Designing an antibody Fv against mannose-1-phosphate guanylyltransferase

The starting design is an Fv, with heavy (HC) and light (LC) chains, set against mannose-1-phosphate guanylyltransferase from Bacteroidota, possibly a single domain of it. All structures and outcomes here are computed, not measured.

Target: MKPELKYIELKSGFGDTGPAWIGMAEFSKSGRTVYFNGKALKNSNAQGIAGNYYDIESGDEYWVSGIKKNGTDRHWAGGGKVMIDRNVVDLYLSLVDFNMLDKNRFDLVDILPTEKQKFAELENQKLN

Starting design: VH: QVQLVQSGAEVKKPGASVKVSCKASGYTYTSYIIHWVRQAPGQGLEYMGWISATGDKTNYAQKFQGRVTMTRDTSISTVYMEVRRLRSDDTAVYYCATYVGGSEVWGQGTLVTVSS VL: DIVMTQSPSSLSASVGDRVTITCRASQNINDYLHWYQHEPGKAPKLLIYAATKLQGGVTSRFSGSGSGTDFTLTISTLQPEDFATYYCLQHGSLPGTFGGGTKVDIK

Backbone model:
Amino acid sequence: MKPELKYIELKSGFGDTGPAWIGMAEFSKSGRTVYFNGKALKNSNAQGIAGNYYDIESGDEYWVSGIKKNGTDRHWAGGGKVMIDRNVVDLYLSLVDFNMLDKNRFDLVDILPTEKQKFAELENQKLN
Amino acid sequence: QVQLVQSGAEVKKPGASVKVSCKASGYTYTSYIIHWVRQAPGQGLEYMGWISATGDKTNYAQKFQGRVTMTRDTSISTVYMEVRRLRSDDTAVYYCATYVGGSEVWGQGTLVTVSS
Amino acid sequence: DIVMTQSPSSLSASVGDRVTITCRASQNINDYLHWYQHEPGKAPKLLIYAATKLQGGVTSRFSGSGSGTDFTLTISTLQPEDFATYYCLQHGSLPGTFGGGTKVDIK
């Protein structure tokens, strides 16, 4: 499955105010695992309470979604800036209906590539 | 540890095309954008455009629109930048560049000389 | 495309001098302005991103200021390794665009 630009928000412990990111996500062959920001997030299969994915190491729930063209990915009742990877800003601007990031809504950050190999053993031990 | 390694120098005649390759080696991710920048002799840096991680999106500076094409072969971690209908003022060193985890990585540059 | 006007085009300075270089954007780019150092024969080196943020591994002699349309790079105490050409780059709007450059020569 091809890497895709995603909106990713930590839900466990936060509701709609948790840390949120926009960055490139990579996927397992099946598409059930999302690799992002040093984490492996597994699809909850609609079993999650607050999110649609969970971190296989911590169990924290995340919301993972595609990008809205109008830049309203964060829930309106929530707050805080969205952390966007410097590497993807040009791509993001090419996909949305606006031509410049609002500095009150976005923080530029650096997101490290996720080493998928480190999760292979953990994924094998936790059979689905 | 990511390196961008570009193809070697080329000499072309006006009207021809040139295709420069840029291969990521070492720690390679398909999630990076590749930017292209050139510098003509005695001139400043000139931004040319970029290609997305999957190759599905490109953006070109207006000066190059219609003459430049960027493509990507993710199976070999390689980006190609082609300039068509070369002119003598296309003589320059061409660089590919990316950001990986907060580090900026540049290729070594490719000298393209356009002369009759 | 956004035009970046950089000044001066060149300057002469001595080791120890405070050097100030400016860029002006043709329209508001918020703080999405980056500063590069470039030596002939080498790839450009990012110094400052988002107008004011120091890139990792870059000496604190470099600082950036400004927002909107007017931006400044400052070298507080010029060192021998700082004689190079400096460029601003805007990435606030597609496509990115460089300023014309400022060559800093030894006096």

Each chain is numbered sequentially, and residues without HC or LC belong to the target. The Fv straddles a helical stretch from R86 to L95. HC W50 hydrogen-bonds to D90 and lies against L91 and S94, while LC L94 meets D90, L93 and S94. On one flank, the heavy chain reaches K2, M24, E26 and P113. On the other, CDR-L1 covers M100, L101 and L108. This design is the first lead.

Variant 1. The mutations are HC Y32->A/T54->I/V100->G and LC Y49->L. In that order, the original residues graze N87 and rest on K2, P113 and R86. For binding to the target, the set is predicted to be detrimental. HC I54 adds P3 and LC L49 keeps R86, but HC G100 leaves P113 and LC Q55 loses its hydrogen bond to R86. These losses may outweigh the new polar contacts formed elsewhere with D90 and R86.

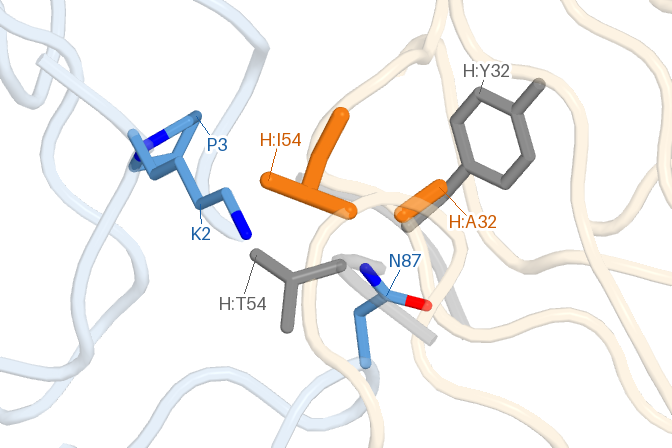
HC T54->I and Y32->A near K2, P3 and N87, with old side chains gray, new ones orange and target residues blue. Each close-up shows one of several predicted models, with close polar atoms joined by dashes; the text follows the consensus of the predictions, so the two can differ.

Variant 2. HC Y32->I/W50->I/G101->R and LC I29->L alter the tryptophan on D90, L91 and S94, the LC contact with M100, and light HC contacts with N87 and D110 through P113. Applied to this binder, they yield a much looser predicted complex, with no reliable pose. Removing the indole is a plausible cause, since isoleucine offers neither its broad face nor its hydrogen-bond donor, but the mutations cannot be separated.

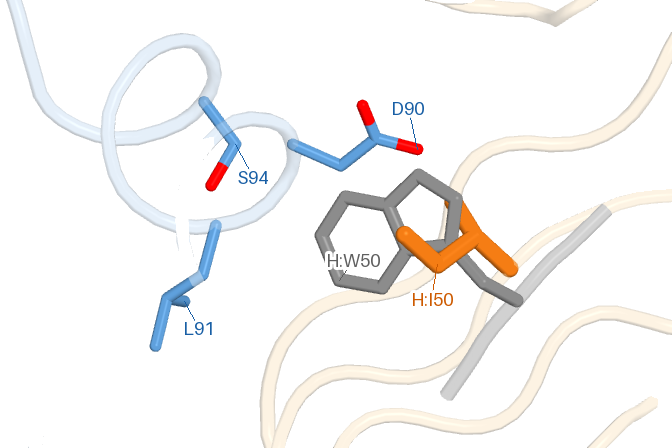
HC W50->I beside D90, L91 and S94, with the variant overlaid on the earlier pose.

Variant 3. This is HC S31->A/S52->L/Y99->T with LC Y32->T. HC S31 lies on M24, HC S52 skims L91, HC Y99 meets N87, and LC Y32 covers M100, L101 and L108. On this prediction, the combination would make binding stronger, and it becomes the current lead. HC L52 packs against L91, HC T99 adds a backbone hydrogen bond to N87, and HC Y32 now engages P3, M24 and E26. HC A31 and LC T32 hold no stable contact. A closer fit on the helix may compensate, though no single mutation can be credited.

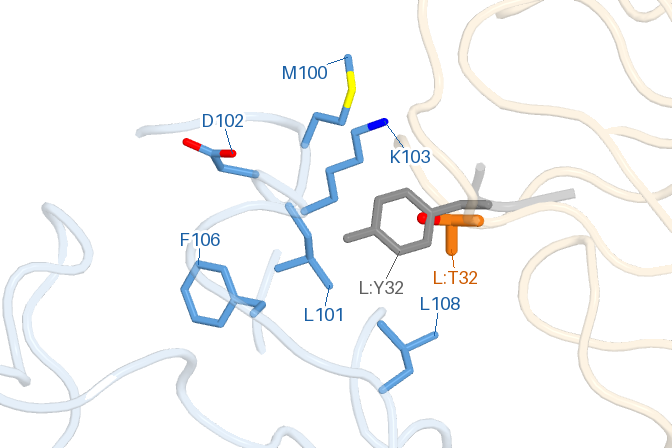
LC Y32->T beside M100, L101, D102, K103, F106 and L108.

Variant 4. HC T99->Y/G102->N and LC H91->R/L94->Y replace residues that all face the helix. HC T99 and G102 make backbone hydrogen bonds to N87 and R86, LC H91 bonds to D90, and LC L94 sits on D90, L93 and S94. The likely result is a loss in predicted affinity. All three hydrogen bonds disappear, along with that from HC W50 to D90. LC R91 only brushes D90 despite its opposite charge, and LC Y94 leaves the helix, suggesting that these larger side chains fit poorly.

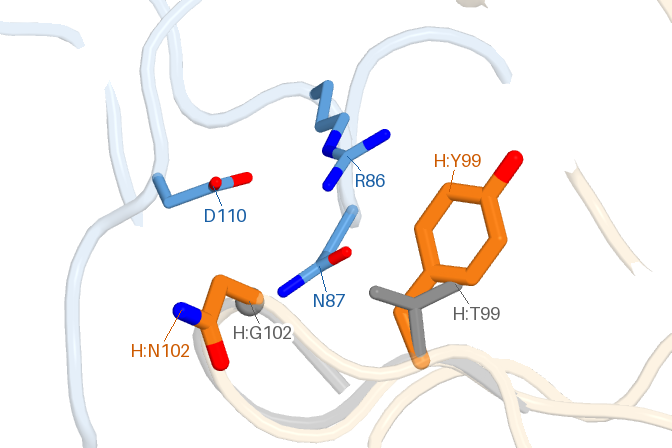
HC G102->N and T99->Y near R86, N87 and D110.

Variant 5. HC I33->W changes a CDR-H1 residue nestled against V88 and L91. For binding, this mutation is predicted to be severely detrimental, and no dependable pose emerges. Because it is the only change, the effect belongs to this position. The space beside the helix probably accommodates a compact aliphatic group but not an indole.

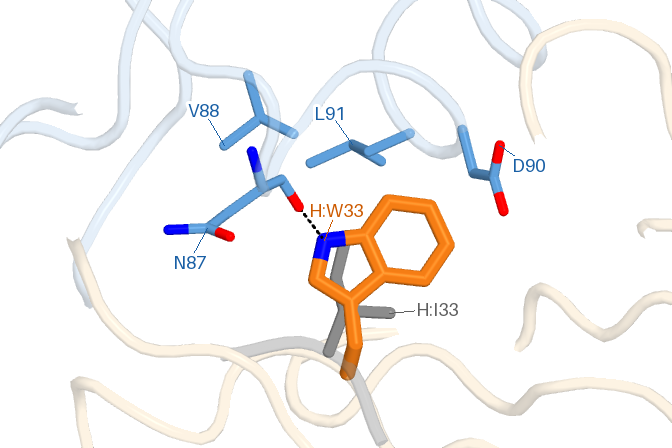
HC I33->W beside N87, V88, D90 and L91.

Variant 6. In HC Y32->L/G55->R, the tyrosine lies on P3 and M24 and hydrogen-bonds to E26, while the glycine has no regular partner. The pair yields a looser binder in the model. HC L32 slips out of contact, HC R55 merely skims K2, P3 and E4, and HC W50 loses its bond to D90. The ring may help shape CDR-H1, or the arginine may strain CDR-H2.

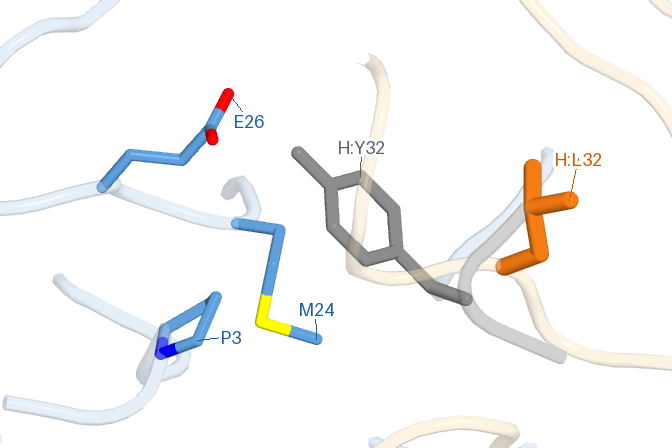
HC Y32->L near P3, M24 and E26.

Variant 7. HC G101->K/G102->K puts lysines into CDR-H3, where the first glycine grazes N87 and D110 through P113 and the second bonds to R86 through its backbone. On this prediction, binding would be far weaker. HC K102 reaches D110 without forming a salt bridge, the bond to R86 goes, and HC V100 leaves P113. Bulk and positive charge so close to R86 probably displace the loop.

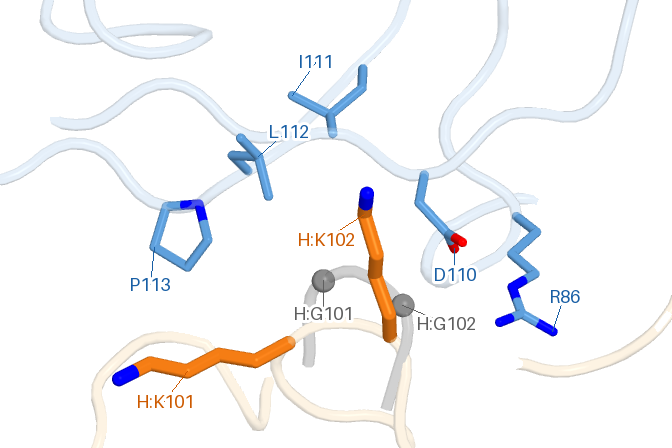
HC G102->K and G101->K among R86, D110, I111, L112 and P113.

Variant 8. The mutations are HC K57->L/G101->R and LC N30->W/Y49->W. HC K57 lies along L91 and L95, HC G101 lightly touches the target as before, LC N30 bonds to the L101 backbone, and LC Y49 rests on R86. The expected result is no real difference in affinity, so the current lead stays. LC W30 spreads over M100 through N104, LC W49 adds L108 through D110, and HC R101 meets P113. Meanwhile, HC L57 loosens from the helix and LC K53 loses its salt bridge to D107. Gains and losses may cancel, and a long side chain at HC 101 is evidently tolerable in this setting.

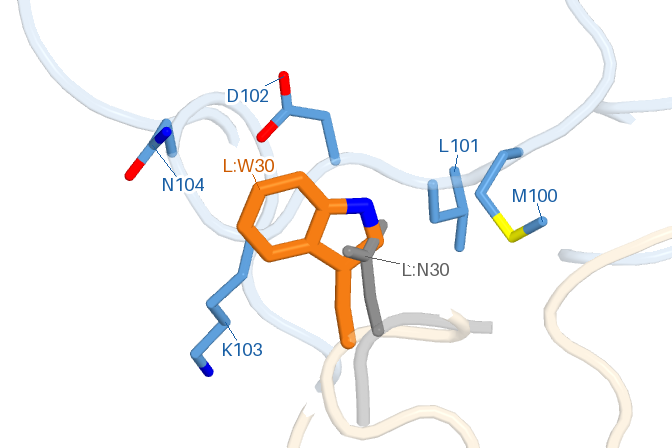
LC N30->W beside M100, L101, D102, K103 and N104.

Variant 9. HC W50->G/T54->S/K57->S/G101->A alters the helix contacts of HC W50 and K57, the glancing contact of HC T54 with K2, P3 and M24, and that of HC G101 around P113. The set is predicted to be highly detrimental to binding, leaving no trustworthy pose. Stripping two long side chains from the helix is a likely cause. As in variant 2, suspicion falls on the missing tryptophan without isolating it.

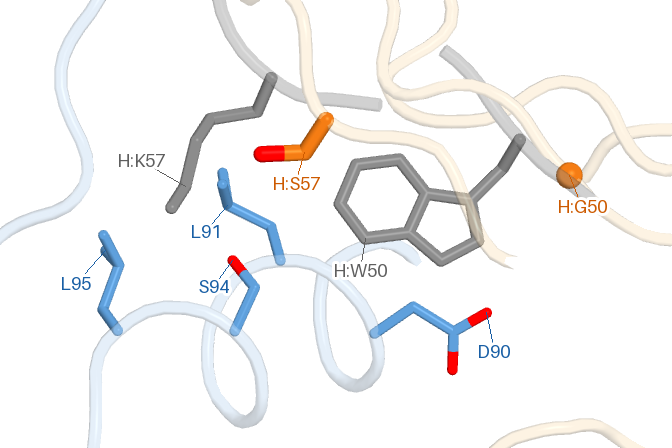
HC K57->S and W50->G beside D90, L91, S94 and L95.

Variant 10. HC Y29->F removes the hydroxyl from a CDR-H1 ring that rests on P113. This yields a tighter predicted binder, which becomes the current lead. HC F29 itself makes no lasting target contact. Instead, HC T28 settles on E26 and HC T30 and A31 on P3, while HC Y32 gives up P3, M24 and E26. The benefit appears indirect, perhaps because the less polar ring lets the loop sit differently.

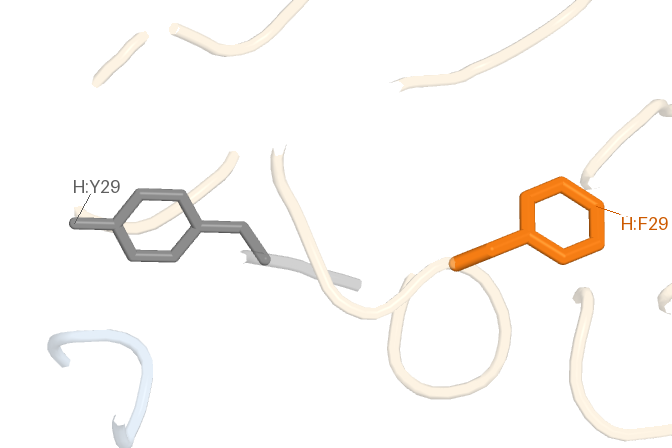
HC Y29->F, with the old binder overlaid on the new pose and no target residue close enough to draw.

Variant 11. HC Y32->D/T54->I and LC N28->V/L94->F change residues resting, respectively, on N87, P3, M100 and the D90/L93/S94 patch. On this prediction, they would weaken binding greatly. Every replacement makes only marginal contact, and the new hold of HC T28, T30 and A31 on E26 and P3 is lost. Like tyrosine earlier, phenylalanine at LC 94 drifts toward N99, suggesting that a ring does not suit this patch.

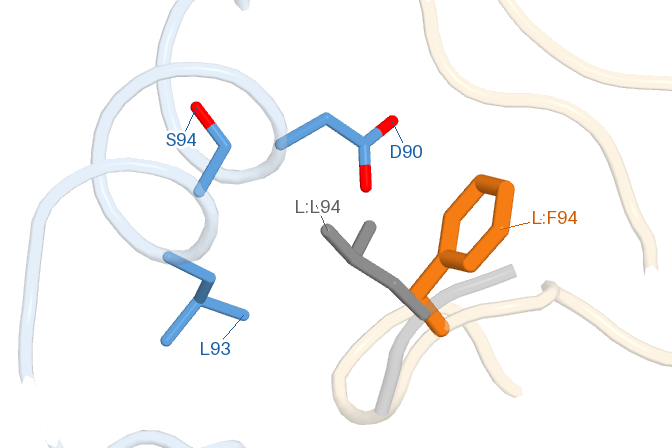
LC L94->F beside D90, L93 and S94.

Variant 12. This is HC L52->F/G101->Y/G102->A with LC L94->I. The leucines lie on L91 and D90/L93/S94, respectively, HC G101 skims D110 through P113, and HC G102 bonds to R86. The model points to a large loss in affinity. Yet LC I94 keeps its partners, HC F52 adds M24, HC Y101 packs on P113, and HC A102 retains its bond while touching D110. HC E104 does lose a salt bridge to R86, perhaps through crowding in CDR-H3, but the contacts hardly explain so large a drop.

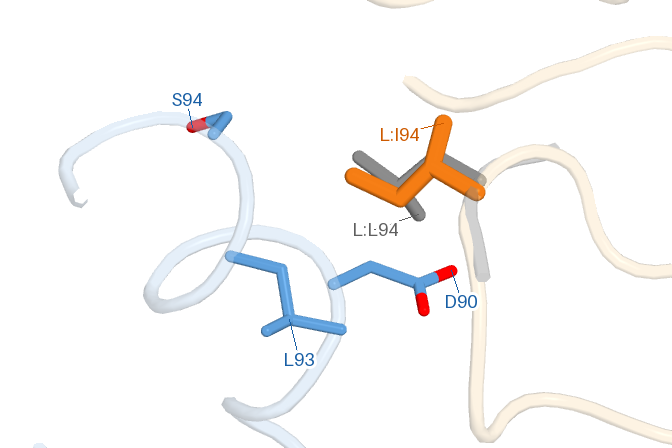
LC L94->I beside D90, L93 and S94.

Variant 13. The mutations are HC T30->I/V100->I and LC K53->H/G92->I. The HC residues sit on P3 and P113, LC K53 pairs with D107 and bonds to the L108 backbone, and LC G92 grazes L93 and N99 through L101. For binding, the set is computed to be detrimental. Both HC isoleucines keep their partners and LC I92 packs against V89, L93 and L101, but LC H53 loses contact. HC W50 and E104 also lose their polar links to D90 and R86. The added grease apparently fails to replace these interactions.

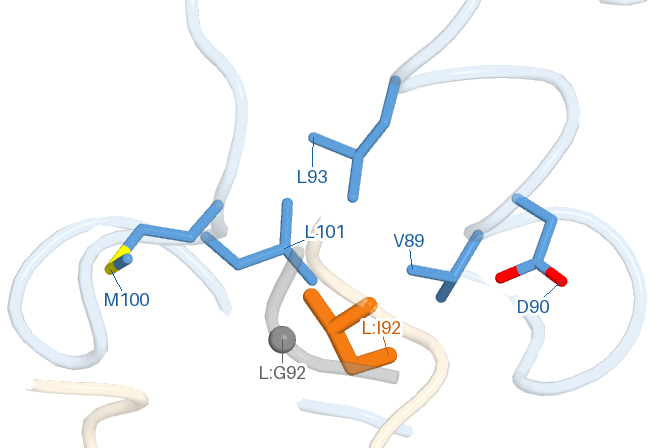
LC G92->I among V89, D90, L93, M100 and L101.

Variant 14. HC T28->H replaces a CDR-H1 threonine lying against E26. Applied to the current lead, it yields a looser predicted binder. The histidine hydrogen-bonds to E26 and touches P3, but HC T30 leaves P3 and the salt bridge from HC E104 to R86 disappears. The larger side chain may shift the Fv, gaining locally at a cost elsewhere.

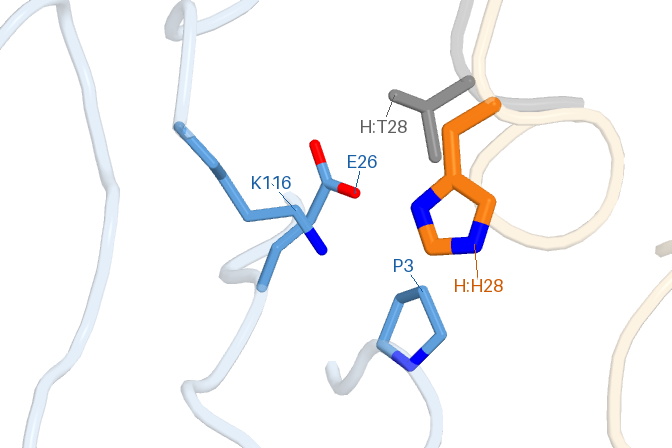
HC T28->H near P3, E26 and K116.

Variant 15. HC T54->K and LC N30->G change a threonine on P3 and an asparagine bonded to the L101 backbone. On this prediction, the pair would make binding stronger, and it becomes the current lead. HC K54 runs along K2, hydrogen-bonds to the P3 backbone and forms a salt bridge with E4. LC G30 only brushes M100 and L101, while LC S67 gains K103. The lysine's reach and charge, which isoleucine lacked in variants 1 and 11, offer a plausible explanation, although the glycine may contribute.

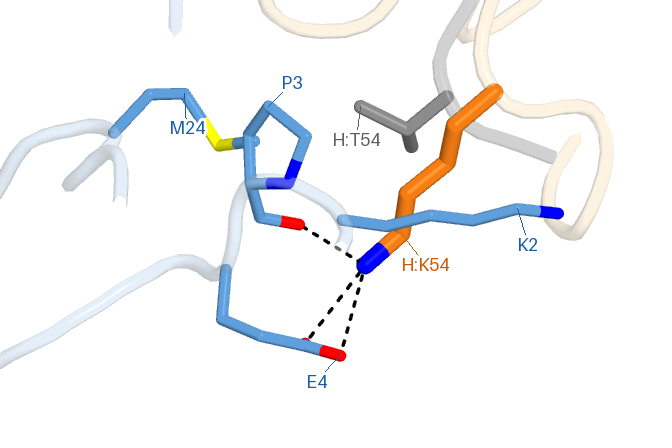
HC T54->K beside K2, P3, E4 and M24.

The best design is variant 15, carrying HC Y29->F/S31->A/S52->L/T54->K/Y99->T and LC N30->G/Y32->T. Its interface is modelled with confidence, and its predicted binding is far better than that of the starting design.

Final design: VH: QVQLVQSGAEVKKPGASVKVSCKASGYTFTAYIIHWVRQAPGQGLEYMGWILAKGDKTNYAQKFQGRVTMTRDTSISTVYMEVRRLRSDDTAVYYCATTVGGSEVWGQGTLVTVSS VL: DIVMTQSPSSLSASVGDRVTITCRASQNIGDTLHWYQHEPGKAPKLLIYAATKLQGGVTSRFSGSGSGTDFTLTISTLQPEDFATYYCLQHGSLPGTFGGGTKVDIK

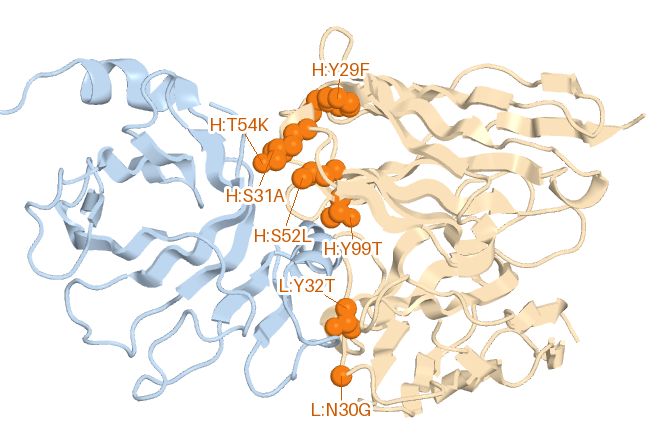
The final complex, with the target pale blue, the binder pale orange and side chains that differ from the start as orange spheres.

The predictions favor a close fit around the target's helix. L91, L93 and S94 take hydrophobic partners: tryptophan at HC 50, isoleucine at HC 33, and leucine at HC 52 and LC 94. D90 takes hydrogen bonds from HC W50 and LC H91, while R86 and N87 meet HC T99, G102 and E104. On the flanks, the favored design places lysines at HC 54 and LC 53, opposite E4 and D107. It keeps small residues at HC 28, 30 and 31 against E26 and P3, with phenylalanine at HC 29.

The predictions argue against tryptophan at HC 33 and histidine at HC 28, each tested alone. Less directly, since the evidence comes from combined mutations, they discourage replacing HC Y32, W50, G102 or LC L94. Above all, they disfavor extra bulk that gains surface contact while disturbing the polar links to R86 and D90.